# Mutating a nanobody against signal peptidase I

The target is signal peptidase I from Eubacteriales, possibly a single domain of it: MEPSYHNMQLVVLNKIDRLYQLGDVIAFQCKELNSVLVKRIVAGEGDTAYIRNGTLYVNGVESLFYPPEAFLYSGLLEEPIQLGKGEYLVIGDNLSESRDSRYPEVGVVKTGTIIGKICR

The starting binder is a 121-residue nanobody: QVQLVESGGGLVQAGDSLRLSCAASGLTFSDYLMGWFRQAPGREREFVASIWSDGLPTYGTDSVKGRFAISRDNAKNTMYLQMNSLKPEDTAVYYCAAANLRGTSASGYYWGQGTQVTVSS

Predicted structure:
């Protein structure tokens, strides 16, 4: 089931300092696509992430988030990405359809572009 | 400390259903991604399914997609795996796993001791 985000409730977190956690679904402005995207955080501040043989690794450990070989397209994550402060990697829940941090036009998501996280 | 206890395994016939449970203690359950893995004798551990704290599932191979359903009840600190239309190739020890989502890295993986599922033809 894929949720619609047309009428999302947003939580403003700019004054609380980085309350974004793994698994959070965030809305952010993507300049190159001239649109607001909604994606899930899979790596954040201080992490190093990459995709090898279709499998997501975070800090050298195979992630439990996705099955091995789940990623047919590795994109930017074919090479390790080390995340600094205020930096996140996001993946859409529909792996085959999502334009997310694997793509150059999205890449690393910075705190300044984040509008908020989706509350349920 | 953190404990994950699987239950619900057993011996069944092909075509039967089973529901596995994983009871978690010693952790704040809603802070964890939960998952099911399985291992048949002589084979490597296989991802079956995982479920984010907000309830979104991810399934492994297409052969388990559509027959298995993962769910969680955060109020009961329990994750489930409903297995329908079981086949002999589903025979394995099924393990519950938990990954801590608090913070900025994927660390603190925990594993249960497993529950045996045997599907006879």
């Amino acid at each position: 089931m894929e949720p619609s985000y047309h009428n999302m409730q947003l939580v403003v977190l700019n004054k609380i300092d980085r309350l974004y956690q793994l698994g959070d679904v965030i809305a952010f402005q993507c300049k190159e696509l001239n649109s607001v995207l909604v994606k899930r955080i899979v790596a954040g501040e201080g992490d190093t992430a990459y995709i090898r043989n279709g499998t997501l690794y975070v800090n050298g450990v195979e992630s439990l988030f996705y099955p091995p070989e789940a990623f047919l397209y590795s994109g930017l994550l074919e090479e390790p990405i080390q995340l600094g402060k205020g930096e996140y990697l996001v993946i859409g829940d529909n792996l085959s359809e999502s334009r997310d941090s694997r793509y150059p036009e999205v890449g690393v998501v910075k705190t300044g572009t984040i509008i908020g996280k989706i509350c349920r | 400390q953190v404990q994950l206890v699987e239950s619900g395994g057993g011996l069944v016939q092909a075509g039967d259903s089973l529901r596995l449970s994983c009871a978690a203690s010693g952790l704040t359950f809603s802070d964890y991604l939960m998952g099911w893995f399985r291992q048949a004798p002589g084979r490597e551990r296989e991802f079956v399914a995982s479920i984010w704290s907000d309830g979104l599932p991810t399934y492994g191979t297409d052969s388990v997609k559509g027959r298995f359903a993962i769910s969680r009840d955060n109020a009961k600190n329990t994750m489930y795996l409903q297995m329908n239309s079981l086949k002999p190739e589903d025979t394995a020890v099924y393990y519950c796993a938990a990954a801590n989502l608090r913070g900025t890295s994927a660390s603190g993986y925990y594993w249960g001791q497993g529950t045996q599922v045997t599907v006879s033809s």

The site is mostly loop, including target L64, F65, Y66 and P67, with target G23 and R40 contributed by strands. The nanobody meets it with its three binding loops (CDR1, CDR2 and CDR3) and part of its framework. Numbering is sequential along each chain, not by an antibody scheme, and residues belong to the binder unless marked as the target's.

Nothing here has been measured in a laboratory: structures and binding outcomes are all computed. Each mutant is compared with the reference, the best design so far.

## D to N at position 54, R to L at position 102

Predicted binding is far weaker, so the starting design remains the reference. There, D54 in CDR2 forms a salt bridge with target R40, and R102 in CDR3 rests against target Q21. The mutant cannot be placed reliably. Asparagine keeps aspartate's size but drops its charge, making the salt bridge a likely casualty, although either mutation could be responsible.

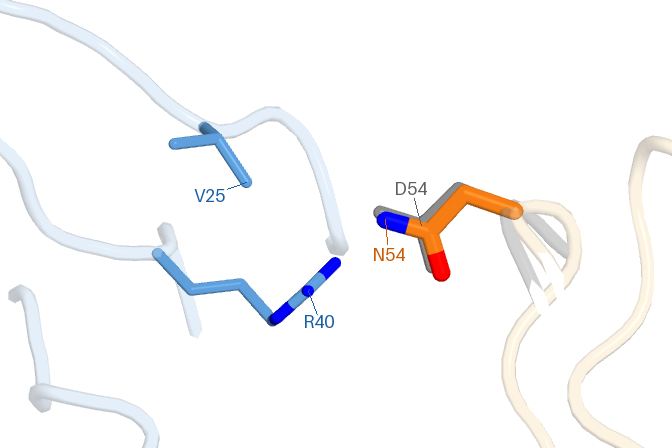
D to N at position 54, overlaid on the earlier pose near target V25 and R40, with the old side chain gray, the new one orange and target residues blue. In every panel, a dashed line is a polar contact in that particular model; the description keeps to bonds found in a majority of the models.

## W to L at position 52, T to V at position 104

This pair has a large negative predicted effect and is dropped. W52 in CDR2 lies against target G23, R40 and F65, whereas T104 in CDR3 only grazes target E45 and D47. No dependable model of the mutant complex emerges. Leucine probably cannot cover the same surface as tryptophan's broad double ring, but the pair does not isolate that change.

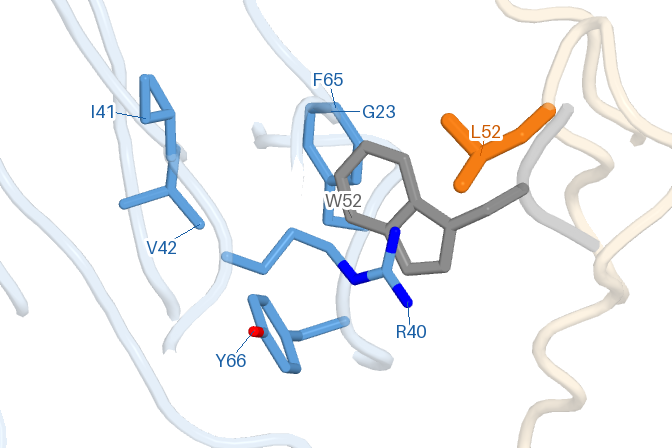
W to L at position 52, with target G23, R40, F65 and Y66.

## G to D at position 108

Predicted binding is improved, and this mutant becomes the reference. Neither residue at this CDR3 position makes a lasting contact with the target, and framework F47 loses its contact with target P68. The contacts do not explain the gain. Replacing flexible glycine might restrict the loop's shape.

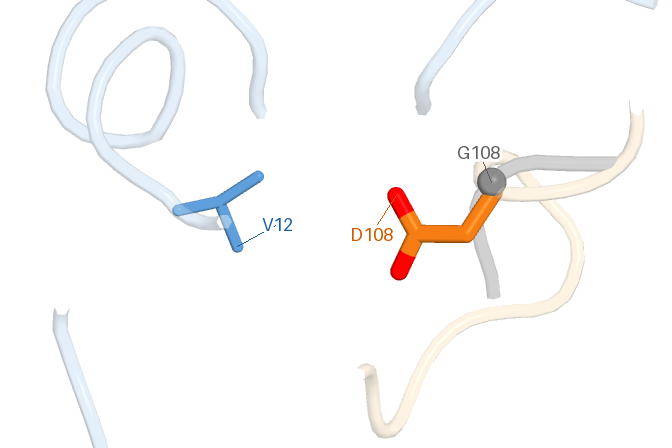
G to D at position 108 near target V12, with the old binder overlaid on the new pose.

## N to Y at position 100, S to D at position 107

These CDR3 mutations leave predicted binding essentially unchanged and are not kept. Neither original residue engages the target consistently. Y100 just reaches target L22, D107 finds no stable partner, and W52 gains contact with target V42. Extra contact does not necessarily make a better design.

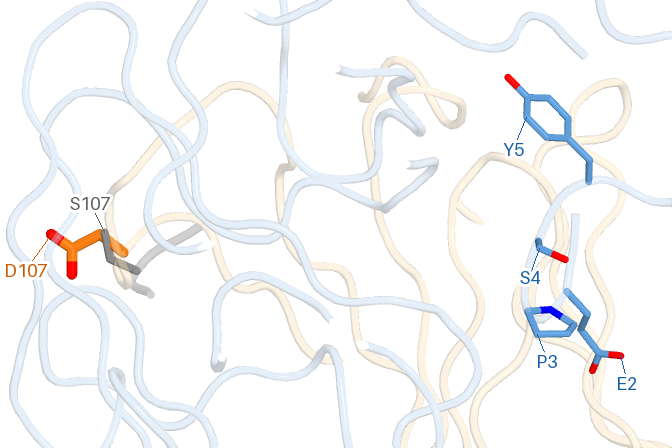
S to D at position 107, with target E2, P3, S4 and Y5.

## L to I at position 56, Y to R at position 109

The predicted effect is positive, and both mutations join the reference. In CDR2, L56 sits against target R40 and D93, while I56 meets target S4 and R40. In CDR3, R109 preserves tyrosine's contacts with target V61 and L64 and adds a hydrogen bond to the backbone of target E62.

Arginine plausibly suits this loop because its hydrocarbon stem can lie along nonpolar side chains while its tip donates hydrogen bonds. Its share of the gain is not isolated here.

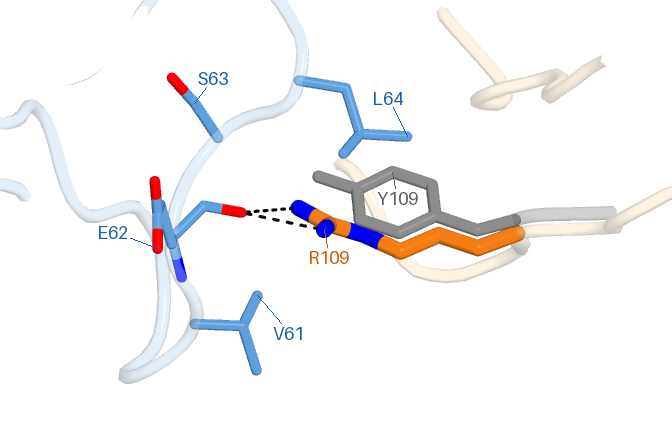
Y to R at position 109, with target V61, E62, S63 and L64.

## T to V at position 58, A to M at position 97

Predicted binding is stronger, and both are carried forward. In CDR2, V58 keeps threonine's contact with target Y66, with a methyl group in place of the hydroxyl. At the base of CDR3, A97 scarcely reaches target L64, but the longer M97 settles against it.

Elsewhere, F47 gains target F65 and W52 gains target Y66, while L33 loses target L64. Better nonpolar coverage of this loop is a reasonable explanation, though the credit belongs to the pair.

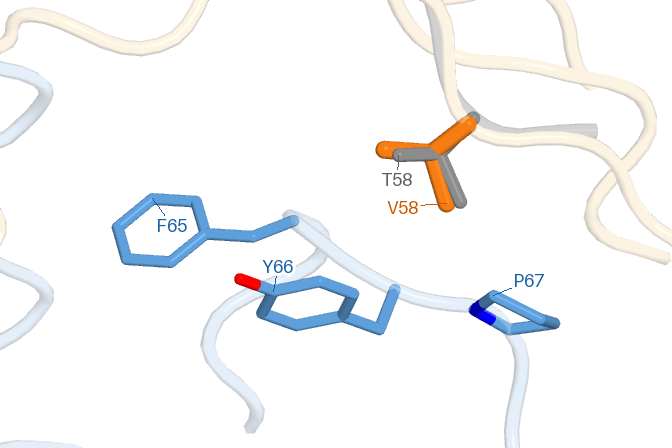
T to V at position 58, with target F65, Y66 and P67.

## L to Y at position 33, S to T at position 105

Predicted binding is reduced, so the reference stands. L33 in CDR1 contacts target F65, and Y33 reaches target L64 as well. Position 105 in CDR3 has no regular partner in either form. T104 gains a hydrogen bond to target N59, but F47 loses target F65 and W52 loses target Y66. The bulkier tyrosine may disturb the neighboring aromatic packing.

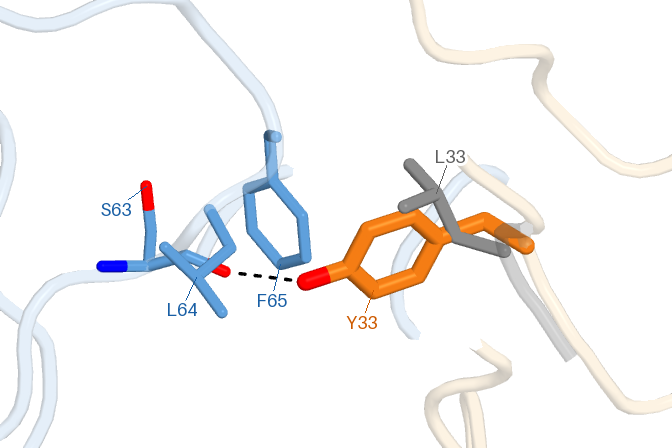
L to Y at position 33, with target S63, L64 and F65.

## S to M at position 50, W to L at position 52

Together these CDR2 mutations greatly weaken predicted binding and are discarded. In the reference, S50 hydrogen-bonds to the backbone of target F65, and W52 spans target G23, R40, F65 and Y66. The mutant's placement is uncertain. It lacks both serine's hydroxyl and tryptophan's rings, and either loss could matter.

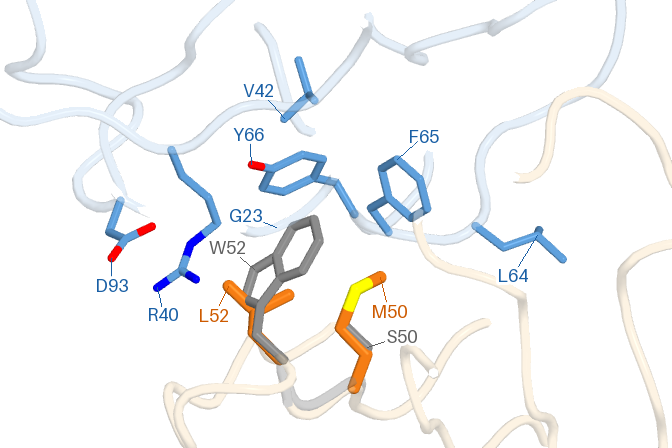
S to M at position 50 and W to L at position 52, overlaid on the earlier pose near target G23, R40, F65 and Y66.

## D to Y at position 54, A to V at position 106

The predicted effect is strongly negative, and neither is retained. Besides its salt bridge to target R40, the reference's D54 contacts target R120 and makes a backbone hydrogen bond with it. A106 in CDR3 merely brushes target L22 and V58. The mutant has no trustworthy pose to inspect. As with asparagine, removing the negative charge beside target arginines is a likely cause, though a second mutation again clouds the comparison.

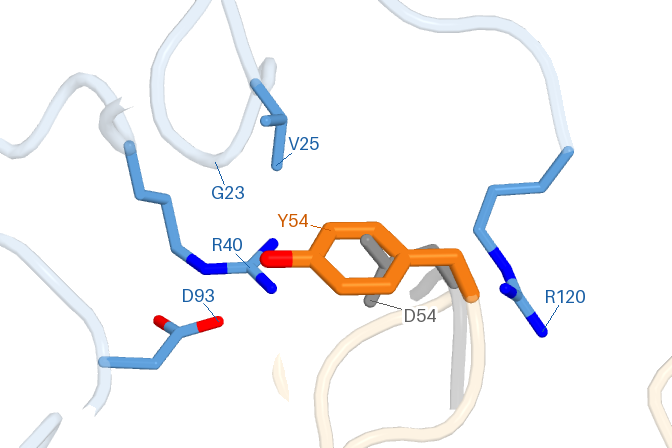
D to Y at position 54, overlaid on the earlier pose near target R40, D93 and R120.

## I to L at position 56, S to D at position 105

Predicted binding stays about the same, and the reference is kept. I56 contacts target R40, and restoring leucine adds target D93, while F47 loses target F65. Position 105 remains without a stable contact. Leucine and isoleucine seem interchangeable here, which suggests, without proving, that R109 drove the earlier gain.

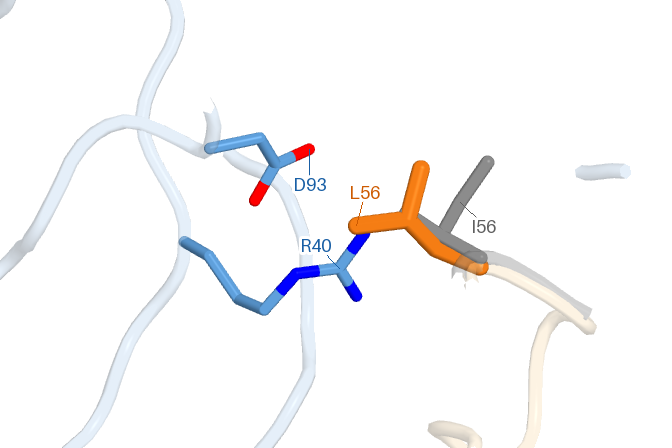
I to L at position 56, with target R40 and D93.

## W to I at position 52, V to L at position 58

This mutant is predicted to bind far more weakly and is set aside. W52 and V58 both lean on target Y66 in the reference, but their replacements cannot be located with confidence. Isoleucine is hydrophobic yet presumably too small to span tryptophan's patch. The longer leucine at position 58 may also contribute.

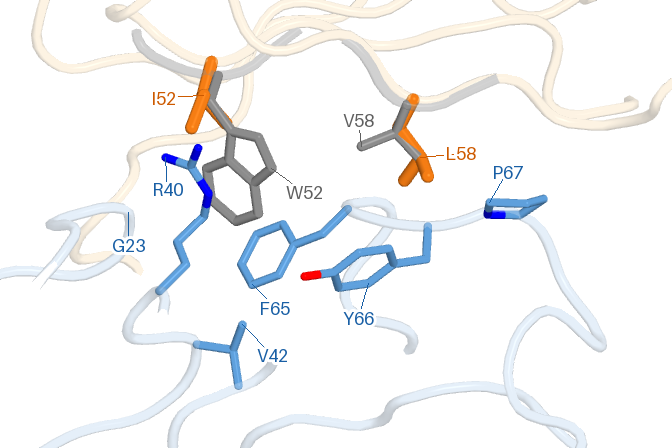
W to I at position 52 and V to L at position 58, overlaid on the earlier pose near target R40, F65, Y66 and P67.

## W to Y at position 52

Predicted binding is sharply reduced, so tryptophan stays. Its contacts with target G23, R40, F65 and Y66 give way to an uncertain arrangement. This single mutation isolates position 52: even another aromatic residue is not enough. Along with the leucine and isoleucine mutants, it suggests that the site needs the size and shape of tryptophan's fused rings.

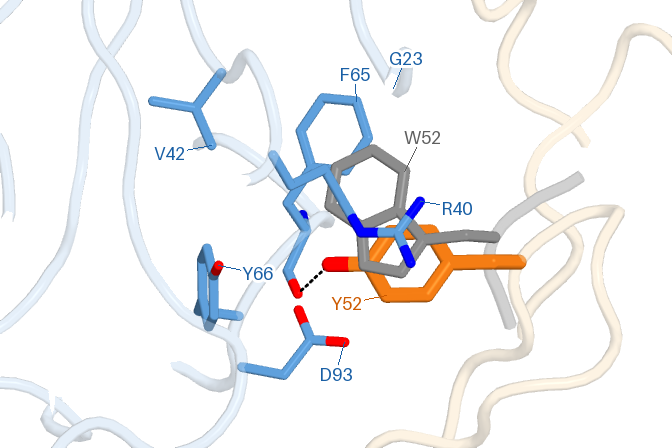
W to Y at position 52, with target G23, R40, F65 and Y66.

## I to R at position 56, R to Q at position 109

The pair weakens predicted binding and is not adopted. R56 keeps the contact with target R40 and adds a salt bridge to target D93. Q109 still touches target L64 but lacks the hydrogen bonds that the reference's R109 makes to the backbone of target E62 and S63. Their loss may outweigh the new bridge, or R56 may sit poorly beside the positive target R40.

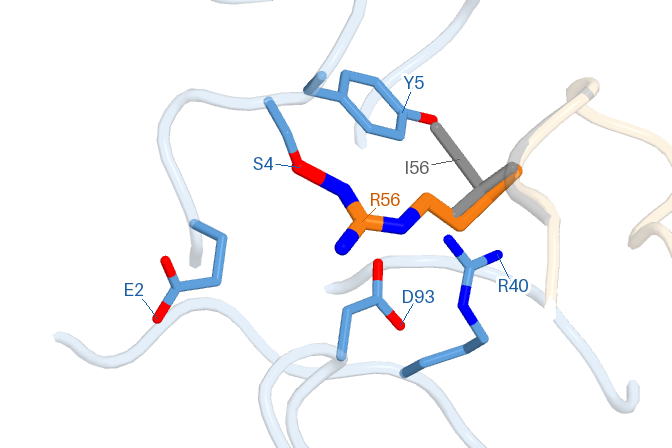
I to R at position 56, with target S4, R40 and D93.

## Y to L at position 59, T to I at position 104

The predicted effect is roughly neutral, leaving the reference in place. Position 59 in CDR2 skims target P67 with either side chain. T104 lightly touches target E45, G46, D47 and N59, and I104 does likewise with target D47, V58 and N59. R109 adds packing against target S63. Both mutated positions appear peripheral, which may explain their tolerance.

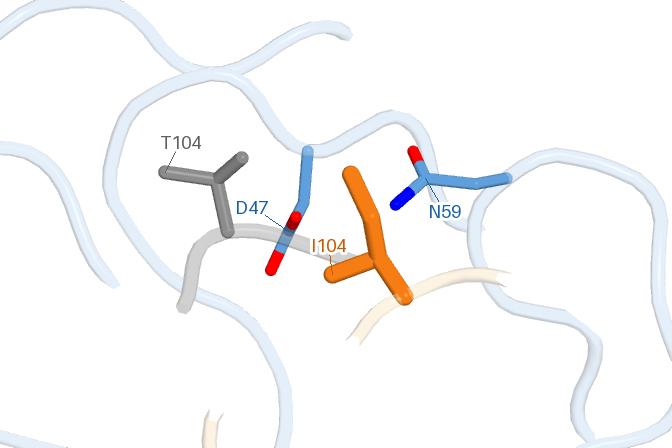
T to I at position 104 near target D47 and N59, with the old binder overlaid on the new pose.

## L to I at position 33, S to N at position 105

Predicted binding is weaker, and neither mutation is kept. I33 contacts target F65 as leucine does, position 105 stays unengaged, and R102 even gains a salt bridge with target D24. These contacts do not account for the decline. Both this mutant and the one with Y33 are consistent with a preference for leucine's shape.

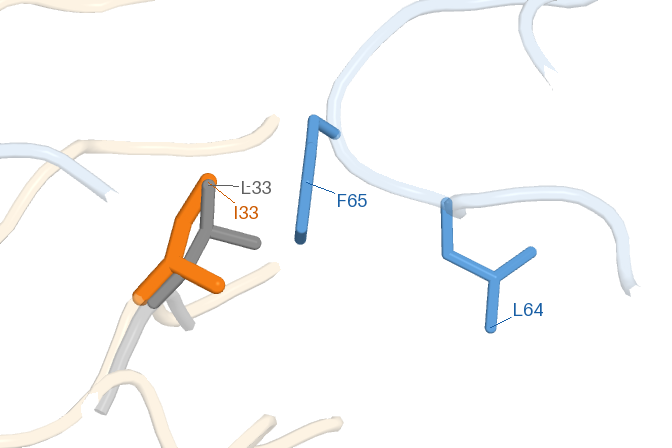
L to I at position 33, with target L64 and F65.

## The final design and what the target wants

The best design carries L to I at position 56, T to V at position 58, A to M at position 97, G to D at position 108 and Y to R at position 109. Its predicted binding is far stronger than the starting design's, and its interface is modelled with confidence.

Its sequence is: QVQLVESGGGLVQAGDSLRLSCAASGLTFSDYLMGWFRQAPGREREFVASIWSDGIPVYGTDSVKGRFAISRDNAKNTMYLQMNSLKPEDTAVYYCMAANLRGTSASDRYWGQGTQVTVSS

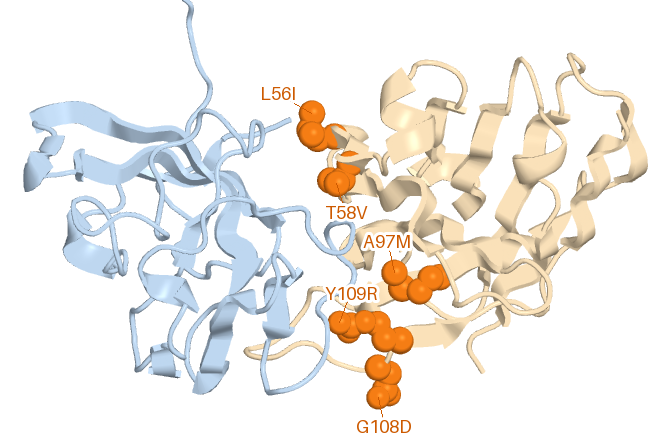
The final complex, with the target pale blue, the binder pale orange and side chains that differ from the start as orange spheres.

The predictions favor a CDR2 with tryptophan at position 52, spanning target G23, R40, F65 and Y66. Less directly, they support aspartate at 54 beside target R40 and R120, and a small hydrogen-bonding serine at 50. Leucine or isoleucine appears to suit position 56.

Along the target's L64 to P67 loop, they favor nonpolar coverage from L33, V58, M97 and L101, backed by framework F37, F47 and W111. Arginine at 109 adds hydrogen bonds to the adjoining target backbone. Aspartate is preferred to glycine at 108, despite having no stable target partner.

Above all, the predictions argue against replacing W52. Paired mutations also caution against neutralizing D54, reshaping L33 or giving up the hydrogen bonds of S50 and R109, while the changes tried at the fringe of the interface offer no evident benefit.